Substitutions in a nanobody directed at an ACB domain-containing protein

The starting design was a nanobody modelled against an ACB domain-containing protein from Ecdysozoa, with its CDR3 lying across a helical surface and a target loop resting against its body. All structures and binding outcomes here were computed, and none was measured at the bench. Numbering is sequential along each chain and follows no antibody scheme.

Target sequence: MGSAVEEAFEKSAADVRNLKSRPTDSELLEVYGLYKQATVGDNNEDAPRFLEFKAKSKWSAWKSYEGISKEEAMQKYTEKVQELVKKYGLT

Starting nanobody: QVQLVESGGGLVQAGGSLTLSCVASGRTFSIDAMGWFRQAPGKEREFVAAIKWSNGRTNYADSVKGRFTISRDDAKNTVYLQMNSLKPEETAVYYCAAPVELRRGRVYIYSAYWGQGTQVTVSS

Co-folded model of the target and the binder:
Amino acid sequence: MGSAVEEAFEKSAADVRNLKSRPTDSELLEVYGLYKQATVGDNNEDAPRFLEFKAKSKWSAWKSYEGISKEEAMQKYTEKVQELVKKYGLT
Amino acid sequence: QVQLVESGGGLVQAGGSLTLSCVASGRTFSIDAMGWFRQAPGKEREFVAAIKWSNGRTNYADSVKGRFTISRDDAKNTVYLQMNSLKPEETAVYYCAAPVELRRGRVYIYSAYWGQGTQVTVSS
């Protein structure tokens, strides 16, 4: 694993917690899905029960990255968080 | 596009029973499930029970299984929540919900139409 890719990923995970404003729900779901793909890999969990809206949205966002390697997911996560930092600013 | 109206809330003693109703109106033919959530002061809204319109299958939160029963009346577009053996910690505003799905590029946002809520207060 590239140590630089992991370091950028971990920095981005810290930065996303320190945005000056809350991103949209869709932006947060993208970040969440990429984080899970980067740290766990493919989503092999059963879909949540119906009307469990938050859980289903999160489950679906993670599932949408199925097949992307952990390293590629780290890179995409870092890129997405950098976009959010530019858009919203850091505290 | 869908309107939900709850009724049946009120004050009840611990161990008592209460029946909530929720009437759906508007474009109700697109609804494939309905359910109940509740929110106590200072807490997040939490799932209570749901019923699927097409096959009547039900789901319950673990904390209410065996005490609460969800049912439906298709002719009236109404769901009911029968709450038995009520506990003080079940004091909350109870909300009726019907699902809505919004696609935003790669992701789906799963959310709901909500009613106004009905207060349930369980005293000791």
């Amino acid at each position: 694993m590239g140590s630089a890719v992991e370091e950028a990923f971990e920095k981005s995970a810290a930065d996303v917690r320190n945005l000056k404003s809350r991103p949209t729900d869709s932006e947060l779901l993208e970040v969440y899905g990429l984080y899970k793909q980067a740290t766990v890999g493919d989503n092999n969990e059963d879909a949540p029960r119906f009307l469990e809206f938050k859980a289903k949205s999160k489950w679906s966002a993670w599932k949408s990255y199925e097949g992307i390697s952990k390293e590629e997911a780290m890179q995409k996560y870092t890129e997405k968080v950098q976009e959010l930092v530019k858009k919203y600013g850091l505290t | 596009q869908v309107q939900l109206v709850e009724s049946g809330g009120g004050l009840v003693q611990a161990g008592g029973s209460l029946t909530l109703s929720c009437v759906a109106s508007g474009r109700t033919f697109s609804i494939d499930a309905m359910g109940w959530f509740r929110q106590a002061p200072g807490k997040e809204r939490e799932f209570v029970a749901a019923i699927k319109w097409s096959n009547g299958r039900t789901n319950y939160a673990d904390s209410v299984k065996g005490r609460f029963t969800i049912s439906r009346d298709d002719a009236k577009n109404t769901v009911y929540l029968q709450m038995n053996s009520l506990k003080p910690e079940e004091t909350a505003v109870y909300y009726c919900a019907a699902p809505v799905e919004l696609r935003r590029g790669r992701v789906y946002i799963y959310s709901a139409y909500w009613g106004q809520g009905t207060q349930v207060t369980v005293s000791s």

The target loop presented Phe50 and Leu51. Binder Ala33 in CDR1 and Ala50 and Lys52 in CDR2 met the phenylalanine, while binder Phe37 and Phe47 in the framework, Ala50 and Pro99 met the leucine. In CDR3, Pro99, Tyr110 and Ala112 lay against target Phe53, and Tyr110 also reached target Lys56, Ser57 and Ser60. Binder Arg104, Val107 and Ile109 gathered around target Ser26, and Arg106 extended to target Ser64 and Tyr65. Each mutant was built on the current lead, initially this design, and compared with it.

The Tyr108Thr mutant's predicted affinity rose above that of the starting design, and it became the current lead. Both side chains at this CDR3 position only grazed target Leu29, Ser57 and Ser60, so the contacts did not explain the gain. A compact, beta-branched residue may simply have suited the loop better than a large ring.

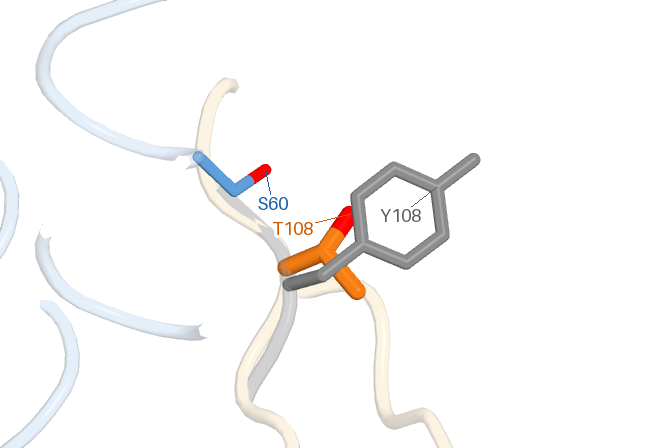
Tyr108Thr near target Ser60, with the old side chain in gray, the new one in orange and the target in blue. Only one of the repeated predictions is pictured each time, with dashes for its possible hydrogen bonds; the text follows the consensus of the predictions, so the two can differ.

With Val107Pro in place, the binder was predicted to fall far short of the current lead. Valine had packed against target Ser26, Leu29, Glu30 and Ala61, whereas the mutant could not be placed reliably. Proline restricts the backbone and removes its amide hydrogen, which may have distorted this stretch of CDR3.

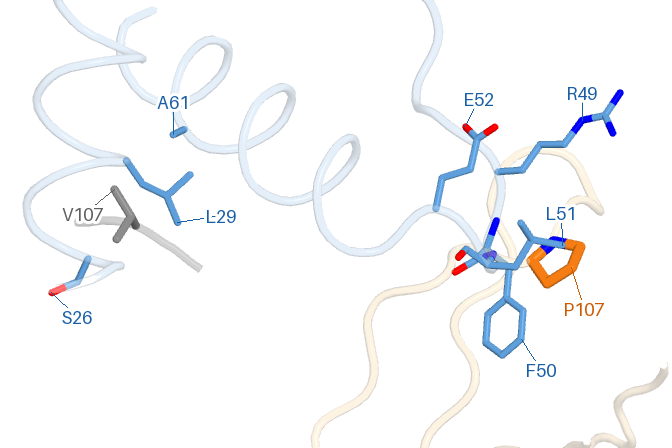
Val107Pro laid onto the earlier pose, with target residues including Ser26, Leu29 and Ala61.

For Ser111Arg + Ala112Gly, computed binding improved, and both substitutions were carried forward. Position 111 only brushed target Phe53 before and after, while removing the methyl at 112 reduced packing on that ring to a light touch. Elsewhere, binder Asn59 picked up target Phe50 and binder Phe47 lost target Leu51. Glycine may have let the end of CDR3 settle differently, but neither substitution was tested alone.

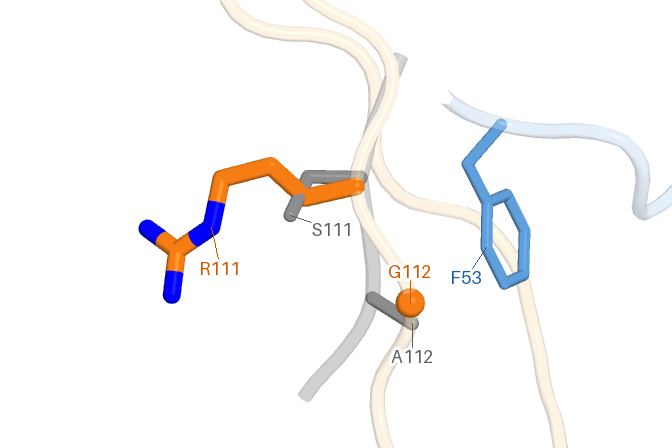
Ser111Arg + Ala112Gly beside target Phe53.

Lys52Trp + Pro99Val + Arg104Ser left the nanobody a stronger predicted binder, and this mutant became the current lead. Trp52 offered target Phe50 an aromatic surface in place of a charged chain. Val99 kept proline's contact with target Leu51 and added Phe50, while Ser104 hydrogen-bonded to target Ser26, where arginine had only packed.

Binder Phe37 and Phe47 also engaged target Phe50, and binder Asp32 formed a salt bridge with target Lys56, although binder Ala50 lost target Leu51 and Asn59 lost Phe50. A better hydrophobic enclosure for the target loop seemed a likely explanation, but the credit belonged to the set.

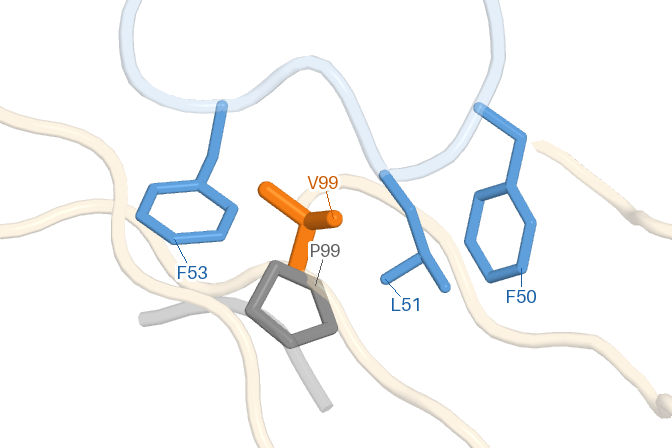
Pro99Val with target Phe50, Leu51 and Phe53.

Arg106Lys + Val107Ile was predicted to be neutral for binding and was not kept. In this lead, Arg106 merely grazed target Glu30, and lysine found no steady partner. Isoleucine retained packing on target Leu29 and Glu30 but lost Ser26, suggesting that another branched hydrophobe could do most of valine's job.

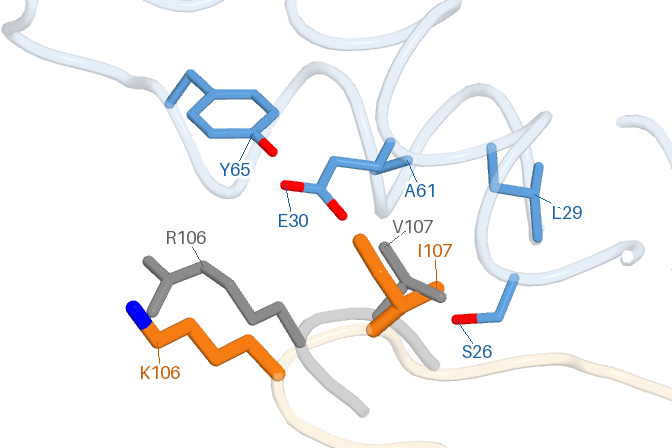
Arg106Lys + Val107Ile with target Ser26, Leu29, Glu30, Ala61 and Tyr65.

The computed affinity of Ala33Met + Gly112Met sank far below that of the current lead. Ala33 had packed on target Phe50 and Gly112 had skimmed target Phe53, but the mutant gave no dependable pose. Long side chains could have crowded either ring, and the pair did not reveal which mattered.

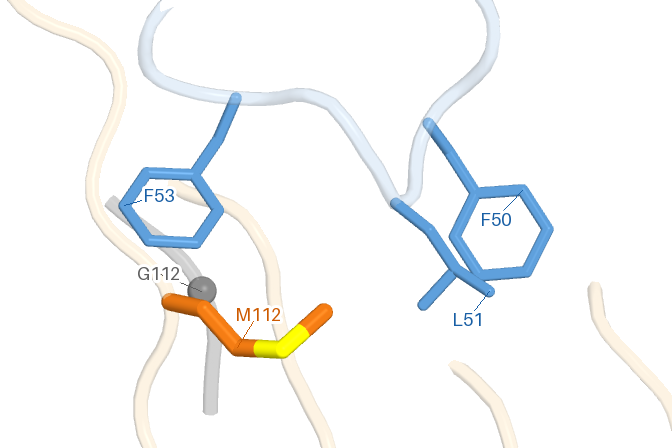
Gly112Met with target Phe50, Leu51 and Phe53.

Carrying Glu101Ala + Leu102Glu, the binder outperformed the current lead in the prediction and replaced it. Neither CDR3 position had a steady target contact before or after, and binder Ser104 actually lost a hydrogen bond to target Ser26. Moving the charge and removing a leucine may have favored a useful loop shape, but the contacts offered no explanation.

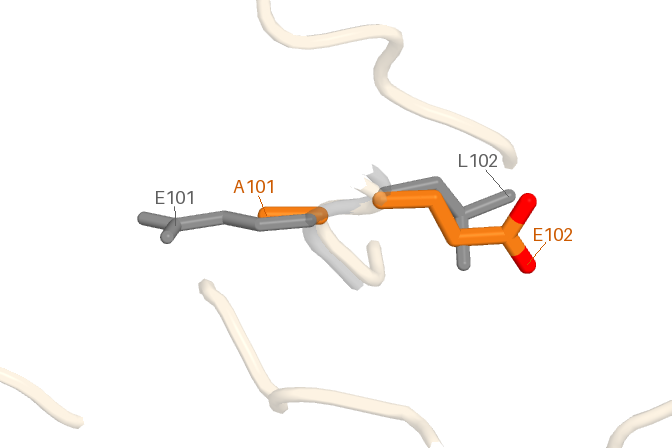
Glu101Ala + Leu102Glu, with no target residue close enough to be drawn.

With Ala98Asn, modelled binding worsened sharply. The alanine, at the base of CDR3, had only lightly touched target Phe50 and Leu51. Asparagine made no steady contact and the pose shifted, with binder Phe47 losing target Phe50 and binder Ala97 and Val99 losing target Leu51. Alanine's role was probably to keep its neighbors seated.

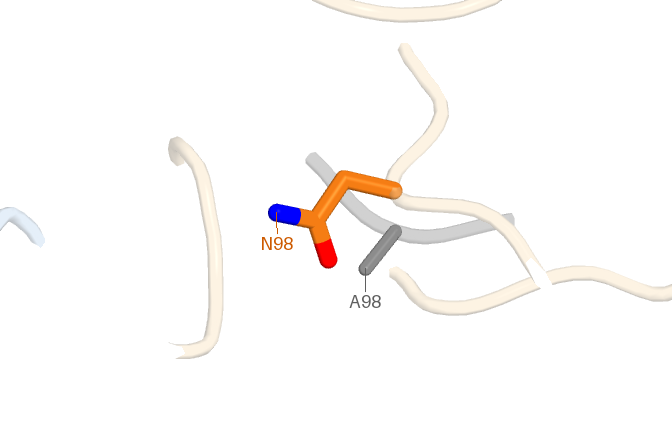
Ala98Asn with the old binder laid onto the new pose and no target residue close enough to be drawn.

Ser104Asn + Gly112Ile produced a much weaker predicted binder. Locally it looked promising, since Asn104 packed and hydrogen-bonded at target Ser26 and Ile112 packed on target Phe53, both replacing faint contacts. However, binder Phe47 again lost target Phe50, and Ala97 and Val99 lost target Leu51. The new contacts apparently came at the expense of the grip on the target loop.

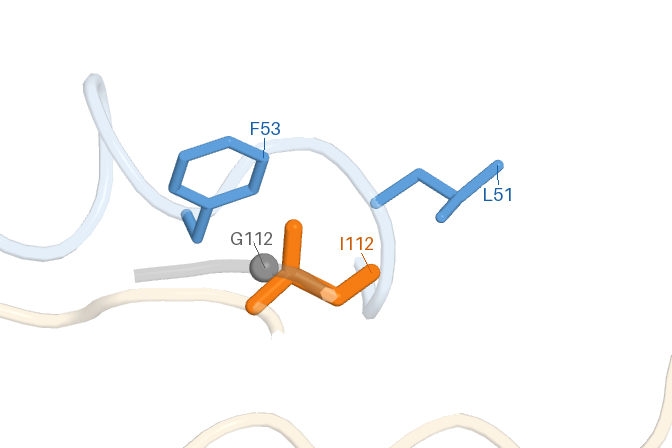
Gly112Ile with target Leu51 and Phe53.

Applied to the current lead, Trp52Gln + Arg106His was predicted to be highly detrimental. Gln52 still met target Phe50, but binder Phe37, Phe47 and Ala97 all lost that ring. Arg106, which in this lead packed on and hydrogen-bonded to target Tyr65, gave way to a histidine that only brushed target Glu30. Binder Asn59 gained Phe50 and Ser104 bonded to target Ser26, evidently without making up for the losses.

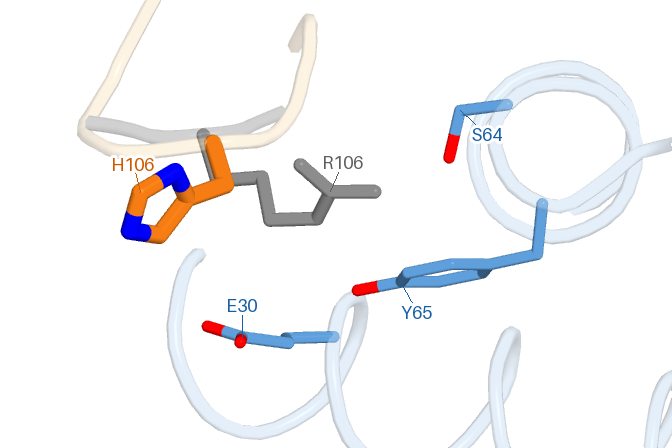
Arg106His with target Glu30, Ser64 and Tyr65.

The Ala98Val + Ile109Thr mutant's expected affinity dropped far below the current lead's, and its placement was uncertain. Ala98 had sat at the margin of target Phe50 and Leu51, and Ile109 had packed on target Ser26. Either branching at the base of CDR3 or a smaller, more polar residue at 109 could have been responsible.

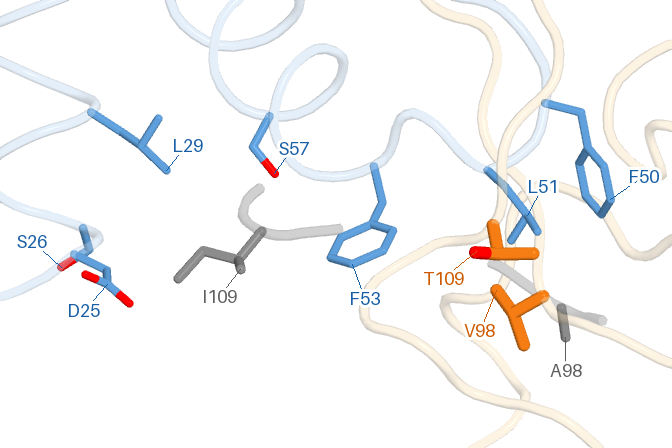
Ala98Val + Ile109Thr laid onto the earlier pose, with target residues including Ser26, Phe50 and Leu51.

With Val99Leu + Arg111Lys, the binder underperformed the current lead by a wide predicted margin. Leu99 packed on target Phe50, Leu51 and Phe53 just as valine had, and Lys111 grazed Phe53 as arginine had. The unchanged partners did not account for the loss, though leucine's extra length and different branching might have fitted poorly.

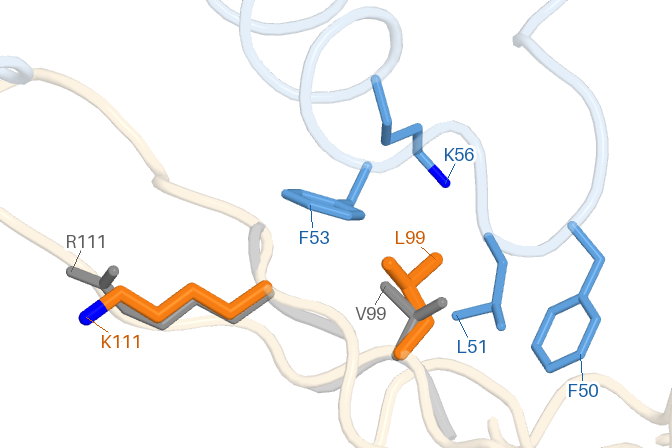
Val99Leu + Arg111Lys with target Phe50, Leu51, Phe53 and Lys56.

For Asp32Gly, computed binding deteriorated greatly. The CDR1 salt bridge to target Lys56 disappeared, glycine made no steady contact, and binder Val99 lost its packing on target Phe53. As a lone substitution, this was good evidence for the aspartate's value, probably as a charge anchor beside the hydrophobic patch, although glycine may also have loosened CDR1.

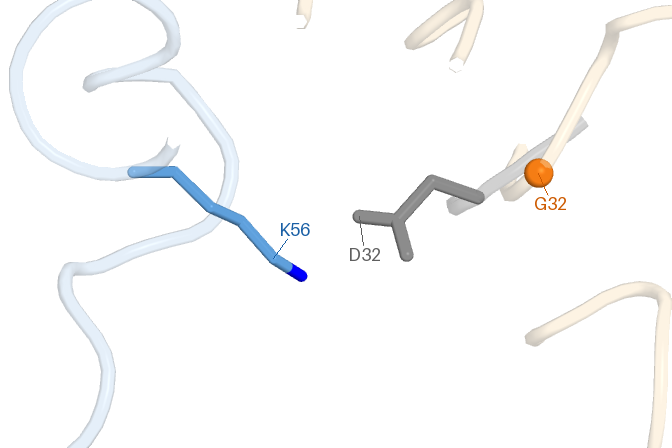
Asp32Gly and target Lys56.

Ala98Leu + Thr108Tyr + Tyr110Trp left a far weaker binder in the model. Trp110 preserved tyrosine's packing on target Phe53, Lys56 and Ser57 and its backbone hydrogen bond to Ser57, and added Ser60. Tyr108 remained peripheral, and Leu98 lost alanine's light hold on the target loop. Binder Ser104 and Ile109 gained contacts with target Ser26 and Leu29, respectively, but Val99 lost Phe53. Since the mutant also altered the sensitive position 98 and undid an earlier gain at 108, it said little about tryptophan itself.

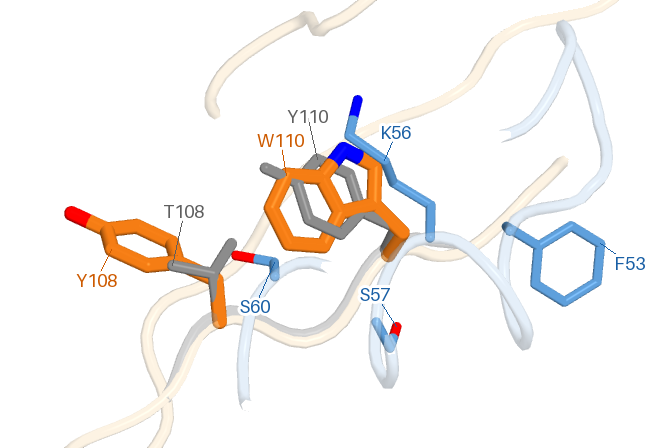
Thr108Tyr + Tyr110Trp with target Phe53, Lys56, Ser57 and Ser60.

Ala33Leu + Gly112Leu was predicted to be severely damaging to binding. No trustworthy pose emerged once leucines replaced the small residues facing target Phe50 and Phe53. This echoed the methionine pair and suggested that at least one site had little spare room, however well leucine might otherwise suit an aromatic partner.

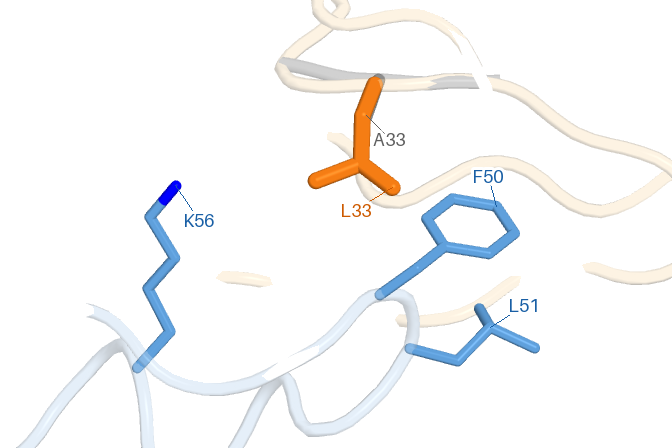
Ala33Leu laid onto the earlier pose, with target Phe50, Leu51 and Lys56.

The Arg111Lys mutant's predicted affinity stayed level with that of the current lead, which was retained. Both cationic side chains only skimmed target Phe53. This pointed to Val99Leu as the likely cause of the large loss when the two had been combined.

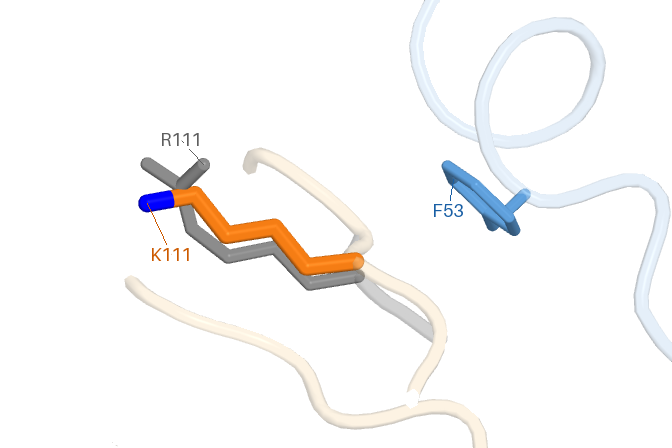
Arg111Lys beside target Phe53.

With Gly35Asn + Ala98Gly + Ser104Leu in place, the binder was expected to trail the current lead badly. Asn35 in CDR1 brushed target Leu51 as well as Phe50, Gly98 lost touch with both, and Leu104 packed on target Ser26. Binder Ile109 gained target Leu29, but Ala97 lost Phe50 and Arg106 lost its hydrogen bond to target Tyr65. Position 98 may need alanine's particular size and backbone preference, though the accompanying substitutions clouded that reading.

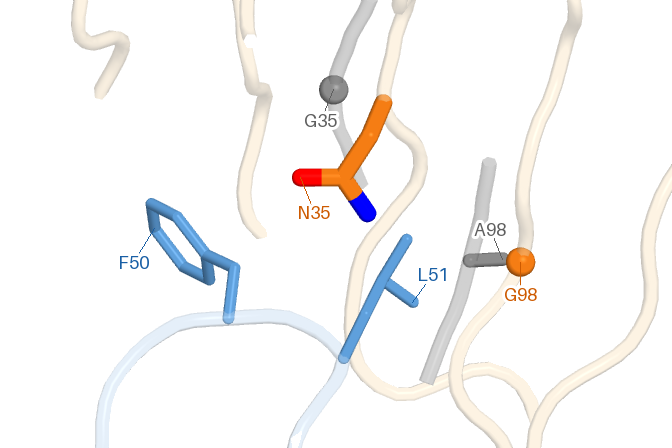
Gly35Asn + Ala98Gly with target Phe50 and Leu51.

For Asp32Ser + Tyr110Asn, predicted binding worsened steeply, and no pose could be assigned with confidence. The pair removed both the charge that had paired with target Lys56 and the ring that had lain across target Phe53, Lys56 and Ser57. Small neutral residues presumably could not supply those interactions, but the separate costs were unresolved.

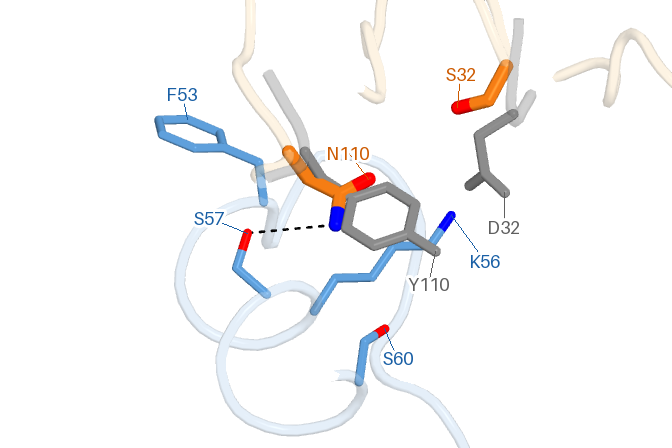
Asp32Ser + Tyr110Asn with target Phe53, Lys56, Ser57 and Ser60.

Thr108Val + Arg111Ser left an about equally good predicted binder and was not adopted. Valine, similar in shape to threonine, made the same glancing contacts with target Leu29, Ser57 and Ser60, so the hydroxyl seemed dispensable. Ser111 still brushed target Phe53. Binder Arg106 meanwhile exchanged its interactions with target Tyr65 for a salt bridge to target Glu30.

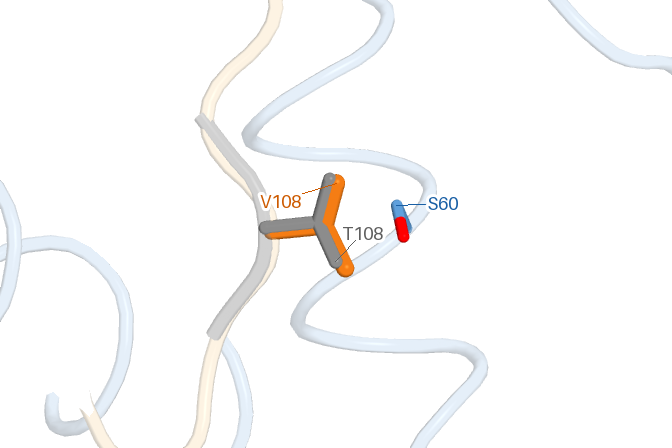
Thr108Val near target Ser60.

The best design overall was therefore the lead that emerged with Glu101Ala + Leu102Glu, which also carried Lys52Trp, Pro99Val, Arg104Ser, Tyr108Thr, Ser111Arg and Ala112Gly. It was predicted to bind far better than the starting design, with a confidently modelled interface.

Final nanobody: QVQLVESGGGLVQAGGSLTLSCVASGRTFSIDAMGWFRQAPGKEREFVAAIWWSNGRTNYADSVKGRFTISRDDAKNTVYLQMNSLKPEETAVYYCAAVVAERSGRVTIYRGYWGQGTQVTVSS

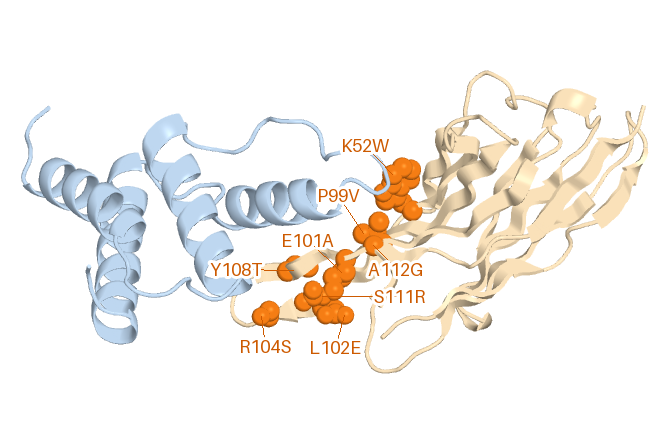
The whole final complex, with the target in pale blue, the binder in pale orange and side chains that differ from the start as orange spheres.

The predictions favored, above all, a close hydrophobic fit around target Phe50, Leu51 and Phe53. Binder Ala33, Phe37, Phe47, Ala50, Trp52, Ala97 and Val99 enclosed Phe50, with Phe37, Ala97, Val99 and framework Trp114 also holding Leu51. Valine was preferred to leucine at 99, and alanine at 98 to every replacement tried. Beside this patch, the models favored an acidic residue at binder position 32 for target Lys56, and an aromatic at 110 lying over target Phe53, Lys56 and Ser57, with a backbone hydrogen bond to the serine.

The helical surface around target Ser26, Leu29 and Glu30 suited branched hydrophobes at binder positions 107 and 109, and a compact, beta-branched residue at 108. Arg106 could reach either target Tyr65 or Glu30, while position 111 accepted arginine, lysine or serine. The predictions argued against proline at 107, removing the charge at 32 and, on the evidence of combined substitutions only, bulk at 33 and 112. Extra contacts at the edge did not rescue mutants that loosened their hold on the target's Phe50, Leu51 or Phe53.